# Mutating a nanobody against the PUA domain of glutamate 5-kinase

The target is the PUA domain of Streptococcus suis glutamate 5-kinase: DAAVEVDAGAVDAMLHQGRSLLATGVKALEGDFEVGQVVEVYSQADHRLIGKGRVKLSSKDLQDQLANGRAEGVLIHRN

The starting nanobody, numbered sequentially along its chain, is: EVQLQESGGGLVQAGGSLRLSCAASGRTSSISTMGWFRQAPGKEREFVAEISWASGSTYYADSVKGRFTISRDNAKNTVYLQMNSLKPEDTAVYYCAARGVRTSDYDYWGQGTQVTVSS

Computed backbone of the complex, before any changes:
């Protein structure tokens, strides 16, 4: 099963403000996924599941963006 | 299944440096974070450092901050531990370990590499 781990700002945006998950909020990922796949979202701080969503990037593209230091844009829309 | 193989251990004089490597193979997409632990004779295994695979974020035990640097090479599925200003207290078996995002527990472990720092 595929999952991403997100920082505290991303957790707050998603849980308390109803906002999309930005790619820049992702700190780690697990598993392989394709665009449109539903993945689980975990908090970096306590490793709790905070939600699920359809990704706009594949795992390979996300890893590449993060490795280059310039991940941008929405990874998971609110809706 | 993930396999981790450490290398680079050895004997070094106090004040010296050593670089450990850990190559990951197998189902490496299961890994979100890699780290180093160490265990000295008669002591419990202790955390040394970790690095997030995707983001490159690092964390260090207080006892090694400023002396050790963890880094990664995505193309080689390898993490490194650069150990500078070594002290006899750093003598231990160093283990590479890996985990996913769902837990802080490390599920995958290497077999260890001995580091011995002589005075």
């Amino acid at each position: 099963d595929a999952a991403v781990e997100v920082d505290a700002g991303a957790v707050d945006a998603m849980l308390h403000q109803g906002r999309s998950l930005l790619a820049t909020g992702v700190k780690a990922l697990e598993g392989d996924f394709e665009v449109g796949q539903v993945v689980e979202v975990y908090s970096q701080a306590d490793h709790r599941l905070i939600g699920k969503g359809r990704v706009k990037l594949s795992s390979k593209d996300l890893q590449d963006q993060l490795a280059n230091g310039r991940a941008e844009g929405v990874l998971i829309h609110r809706n | 299944e993930v396999q981790l193989q450490e290398s680079g251990g050895g004997l070094v004089q106090a004040g010296g440096s050593l670089r450990l490597s850990c190559a990951a193979s197998g189902r490496t997409s299961s890994i979100s974070t890699m780290g180093w632990f160490r265990q000295a004779p008669g002591k419990e295994r202790e955390f040394v450092a970790e690095i997030s695979w995707a983001s490159g974020s690092t964390y260090y035990a207080d006892s090694v901050k400023g002396r050790f640097t963890i880094s990664r090479d995505n193309a080689k599925n390898t993490v490194y531990l650069q150990m500078n200003s070594l002290k006899p207290e750093d003598t231990a078996v160093y283990y590479c370990a890996a985990r996913g995002v769902r837990t802080s527990d490390y599920d995958y472990w290497g077999q260890g590499t001995q580091v011995t720092v002589s005075s």

All structures and binding outcomes here are computed predictions, not laboratory measurements.

## S30R and T33Y

In the binder's CDR1 loop, S30 only grazes target E30, and T33 has no lasting contact. What happens when they become arginine and tyrosine?

Result: The mutant is far more likely to bind, by the model, and becomes the reference, the design that later mutants build on and are compared with. R30 forms a salt bridge with target D1, while Y33 hydrogen-bonds to target E5 and Q44 and rests against E5 and A28. Longer side chains probably bridge a gap, though their separate contributions are unknown.

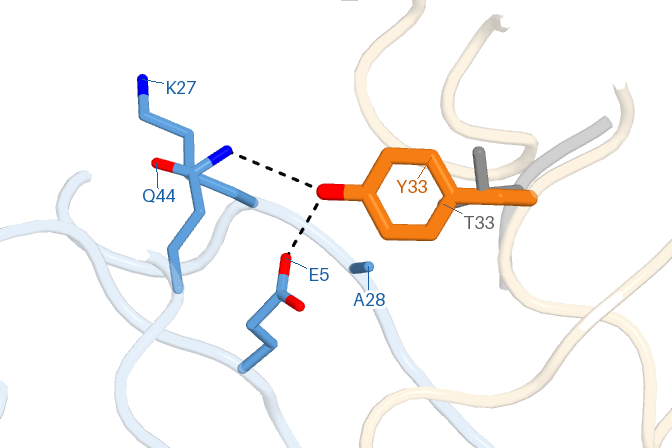
T33Y is shown with target E5, K27, A28 and Q44, with the old side chain gray, the new one orange and target residues blue. Here and below, any dashes link polar atoms that lie close in one sampled model; the text goes by what most predictions agree on, which may be fewer bonds.

## A54G

Binder A54, in CDR2, lightly brushes target A28, L29, Q63, L66 and A67. Does removing its methyl group matter?

Result: The mutation is computed to be unfavorable and is dropped. Glycine stays near the same residues, and binder S55 gains a backbone hydrogen bond with target K27. The contacts do not explain the loss, but glycine may loosen the loop.

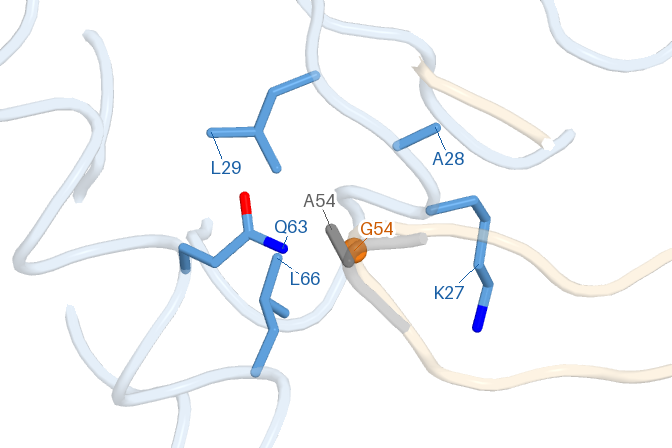
A54G is shown with target K27, A28, L29, Q63 and L66.

## S55H

Binder S55, also in CDR2, lies against target K27 and hydrogen-bonds to its backbone. How does histidine compare?

Result: By the model, this mutant is more likely to bind, and it becomes the reference. H55 still lies against target K27, but its hydrogen bond is no longer to the backbone. The ring may offer the lysine both a broader surface and a polar partner.

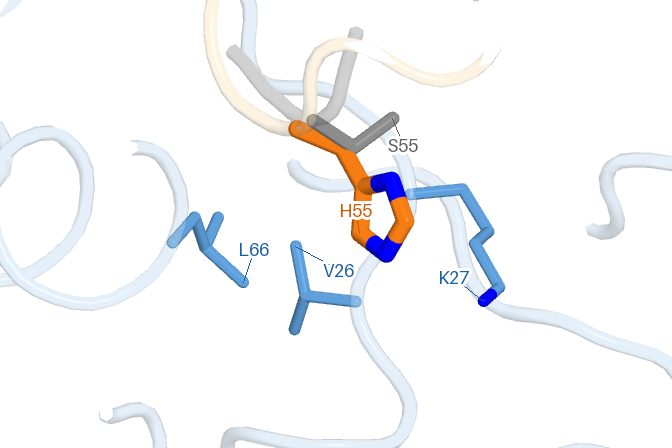
S55H is shown with target V26, K27 and L66.

## R30N and S32V

In the current reference, binder R30 merely skims target E30, and its CDR1 neighbor S32 hydrogen-bonds to the backbone of target L29. What do asparagine and valine do here?

Result: The pair is computed to be strongly unfavorable and is discarded. N30 makes little contact, and V32 rests on target E30 but has no hydroxyl to bond with L29. Binder S52 and H55 also lose their hold on target K27. The branched valine may shift the loops, though R30N could share the blame.

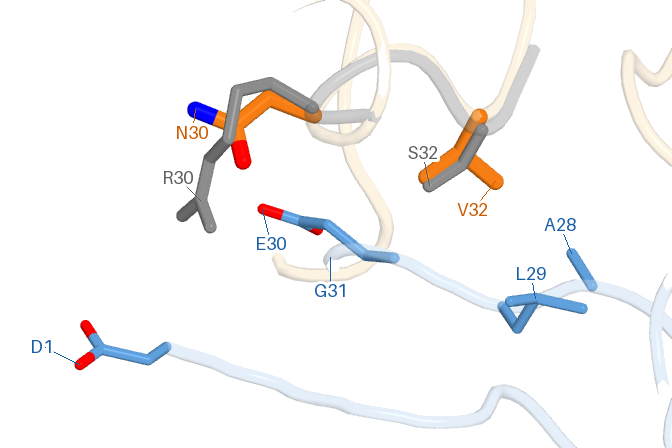
S32V and R30N are shown with target D1, A28, L29, E30 and G31.

## R30S and H55S

Binder R30 has only a faint contact with target E30, while H55 bonds to and leans on target K27. What if both return to serine?

Result: Binding becomes less likely in the model, so the reference stands. S30 hardly meets the target, S55 resumes its bond to the backbone of target K27, and binder V101 loses contact with target Y42. Undoing the earlier histidine gain could account for the decline.

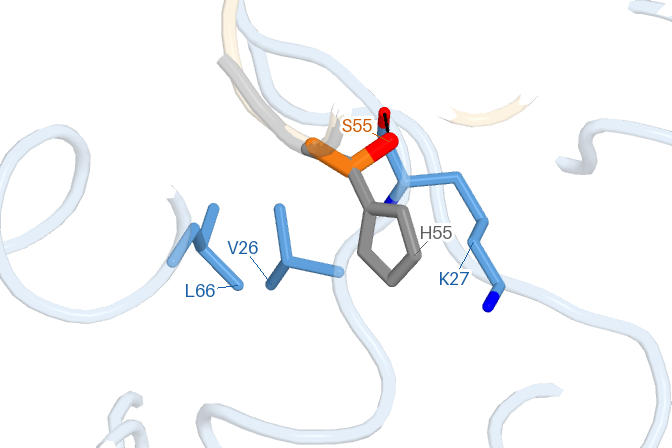
H55S is shown with target V26, K27 and L66.

## S104R

Binder S104, in CDR3, sits against target H47. Does a long, positively charged arginine change the prediction?

Result: The mutant is about as likely to bind, by the model, and serine stays. R104 sits against the same histidine, and its charge apparently finds no partner.

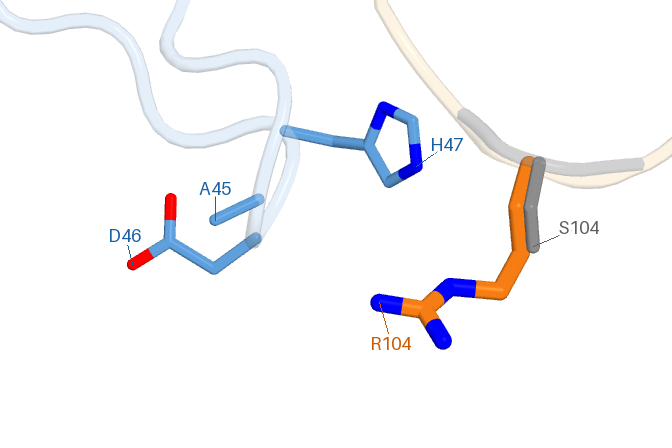
S104R is shown with target A45, D46 and H47.

## T103L

Next door in CDR3, binder T103 just reaches target H47. How does a larger, hydrophobic leucine fare?

Result: Leucine is computed to be unfavorable and is not kept. Its contact with target H47 is equally slight, so the interface offers no clear explanation. Exposing a nonpolar side chain to water may be the cost.

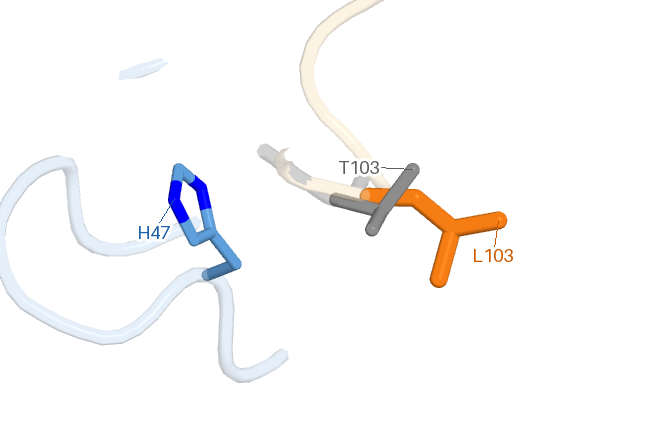
T103L is shown with target H47.

## Y33R

Binder Y33 hydrogen-bonds to target E5 and Q44 and presses against E5 and A28. What follows if arginine faces that glutamate instead?

Result: The model makes this mutant far less likely to bind, and tyrosine remains. R33 forms a salt bridge with target E5 but gives up the packing and the Q44 bond, and binder S32 loses its bond to target L29. One charge pair seems a poor substitute for a ring and hydroxyl that serve several partners.

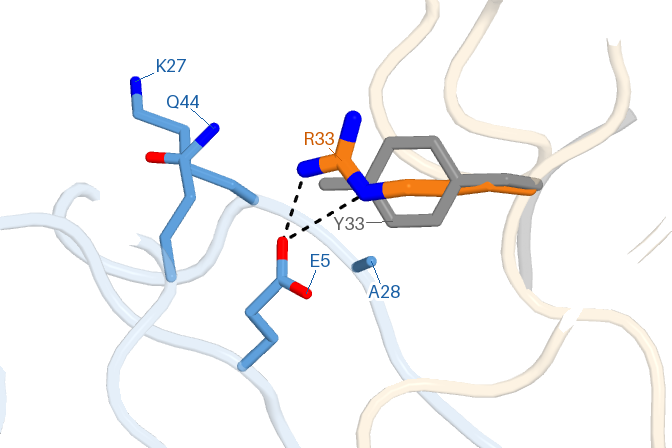
Y33R is shown with target E5, K27, A28 and Q44.

## S32G and R102G

Binder S32 bonds to the backbone of target L29. In CDR3, R102 forms salt bridges with target E30 and E40, hydrogen-bonds to Y42 and the D1 backbone, and lies against Y42. What happens when both side chains are removed?

Result: The change is computed to be favorable, and both glycines enter the reference. G32 only brushes target A28 and L29, while the G102 backbone hydrogen-bonds to target E5. Binder S29 gains a bond to target D32, and binder A54 and V101 settle against target L29 and A3, respectively. Glycine may let the loops sit closer, outweighing the lost salt bridges, but neither mutation can be credited alone.

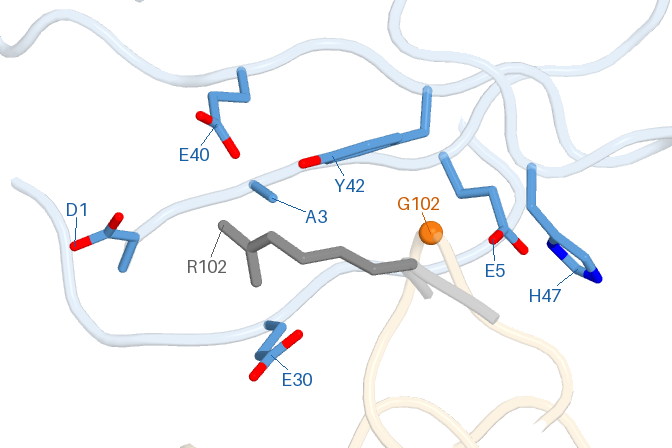
R102G is shown with target D1, A3, E5, E30, E40, Y42 and H47.

## H55Q and G102H

Binder H55 now simply rests on target K27, and G102 bonds through its backbone to target E5. How do glutamine and histidine perform in their places?

Result: Together they are computed to be highly unfavorable, and neither is kept. Q55 contacts target K27 and L66, while H102 trades the E5 bond for a bond to target E30 and packing against Y42. These added contacts do not explain the drop, which may reflect the lost backbone bond or the lost ring at binder position 55.

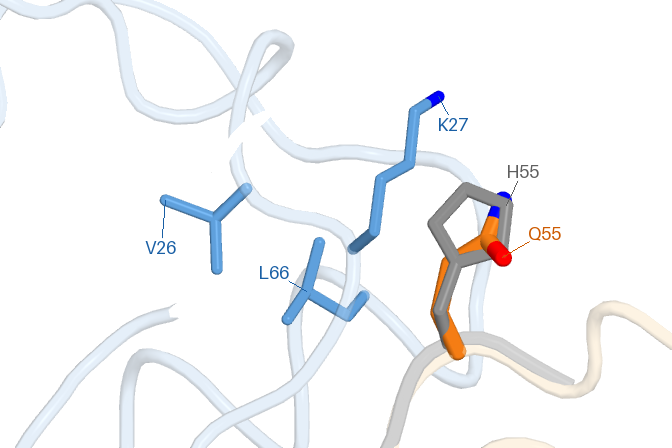
H55Q is shown with target V26, K27 and L66.

## Y33N and G102L

Binder Y33 and G102 both hydrogen-bond to target E5, and the tyrosine also engages target A28 and Q44. What comes of shrinking one and enlarging the other?

Result: This mutant is much less likely to bind, by the model, and is set aside. It cannot be placed reliably on the target, so its contacts are unknown. Disturbing two partners of target E5 at once is a plausible cause.

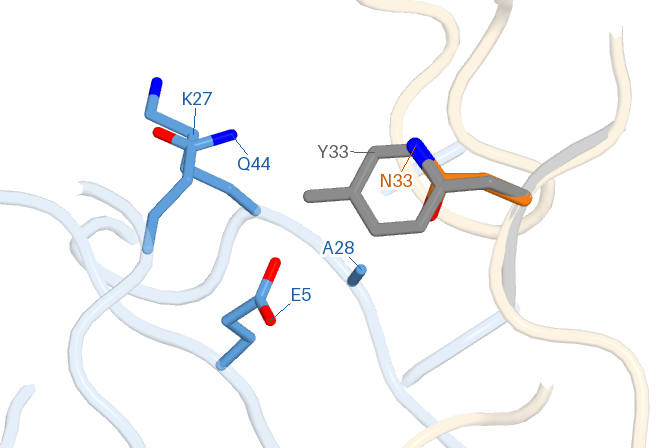
Y33N, laid onto the earlier design's pose, is shown with target E5, K27, A28 and Q44.

## A54M and V101L

Binder A54 touches target L29. In CDR3, V101 nestles among target A3, E5, A28, L29 and E30, with a backbone bond to E30. How do larger hydrophobic residues suit these sites?

Result: The computed effect is strongly unfavorable, leaving the reference unchanged. M54 adds contact with target Q63 and L101 with target V4, but binder S29 and G102 lose their bonds to target D32 and E5. Extra bulk at either site may prop the surfaces apart.

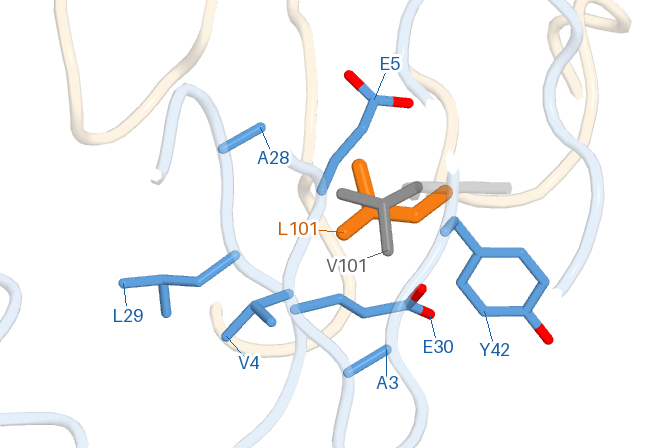
V101L is shown with target A3, V4, E5, A28, L29, E30 and Y42.

## G32F

Binder G32 makes only glancing contact with target A28 and L29. What does adding an aromatic ring do?

Result: Binding is far less likely, by the model, and glycine stays. No dependable bound arrangement emerges, perhaps because the ring has no room beside the target strand.

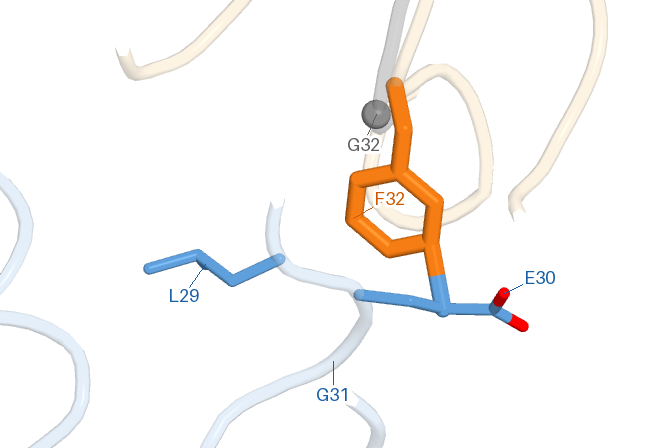
G32F is shown with target L29, E30 and G31.

## G32Y and R99I

Binder G32 lies near target A28 and L29, and R99 in CDR3 grazes target E5 and H47. How do tyrosine and isoleucine fare together?

Result: The pair is computed to be very unfavorable and is rejected. The model cannot settle on a placement. Tyrosine may crowd the site as phenylalanine seems to, and the role of R99I cannot be separated.

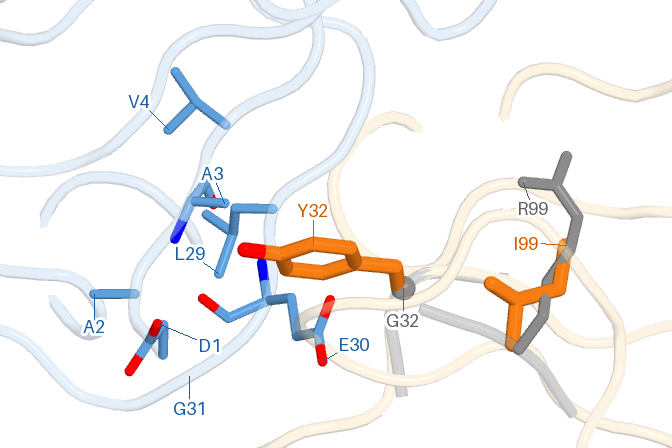
G32Y and R99I, laid onto the earlier design's pose, are shown with target D1, A2, A3, V4, L29, E30 and G31.

## G32M

Methionine is unbranched and more flexible than a ring. What happens when it replaces binder G32, alongside target A28 and L29?

Result: By the model, the mutant is far less likely to bind, so G32 is retained. Its position on the target is again uncertain, suggesting that size matters here more than shape.

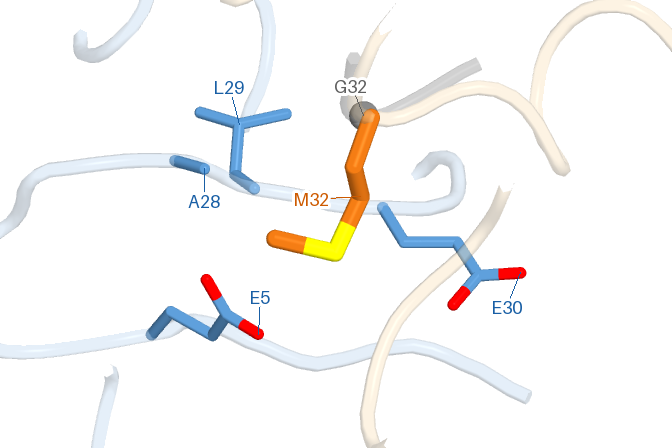
G32M is shown with target E5, A28, L29 and E30.

## Y33H

Binder Y33 bonds to target E5 and Q44 while covering E5 and A28. How does a smaller polar ring compare?

Result: Histidine is computed to be unfavorable and is not adopted. It keeps the bond to target E5 and the contact with A28, but loses the Q44 bond and the E5 packing. Binder G102 also loses its bond to target E5. Partial mimicry of tyrosine may explain why the penalty is milder than with arginine.

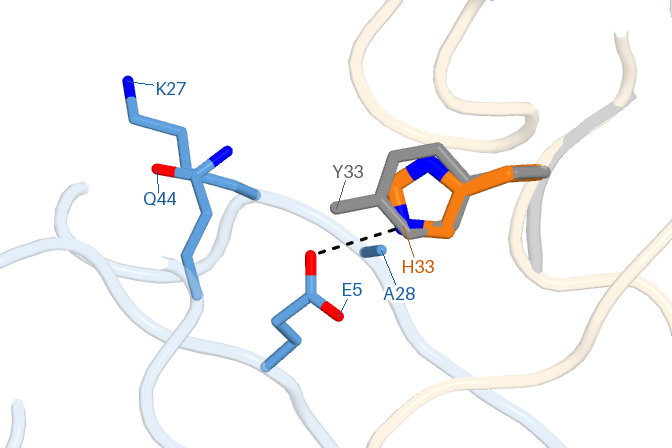
Y33H is shown with target E5, K27, A28 and Q44.

## What this target wants from a binder

The best design carries S30R, S32G, T33Y, S55H and R102G. By the model, it is far more likely to bind than the starting nanobody, and its interface is predicted with confidence.

Its sequence is: EVQLQESGGGLVQAGGSLRLSCAASGRTSRIGYMGWFRQAPGKEREFVAEISWAHGSTYYADSVKGRFTISRDNAKNTVYLQMNSLKPEDTAVYYCAARGVGTSDYDYWGQGTQVTVSS

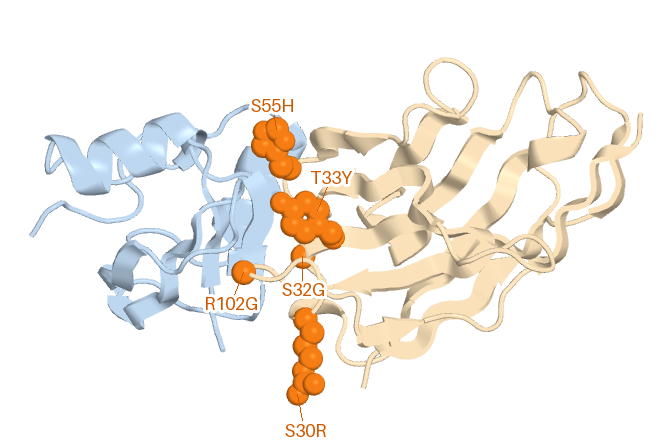
The final complex shows the target in pale blue and the binder in pale orange, with side chains that differ from the start as orange spheres.

The predictions favor a close fit along target K27 to D32 and around target E5. Tyrosine is the preferred residue among those tried at binder position 33, combining ring packing with bonds to target E5 and Q44. Binder H55 supplies a ring against target K27, while binder A54 and V101 provide compact hydrophobic contacts. Binder S29, S52 and Y59, never varied, add hydrogen bonds.

Glycines at binder positions 32 and 102 are favored as a pair. R30 is carried along with no separately established benefit, and arginine adds nothing at binder position 104.

The predictions argue against bulk at binder position 32, enlarging 54 and 101 together, glycine at 54 and leucine at 103. Extra salt bridges or contacts do not by themselves improve predicted binding, which appears to depend more on how snugly the loops meet the target's strands.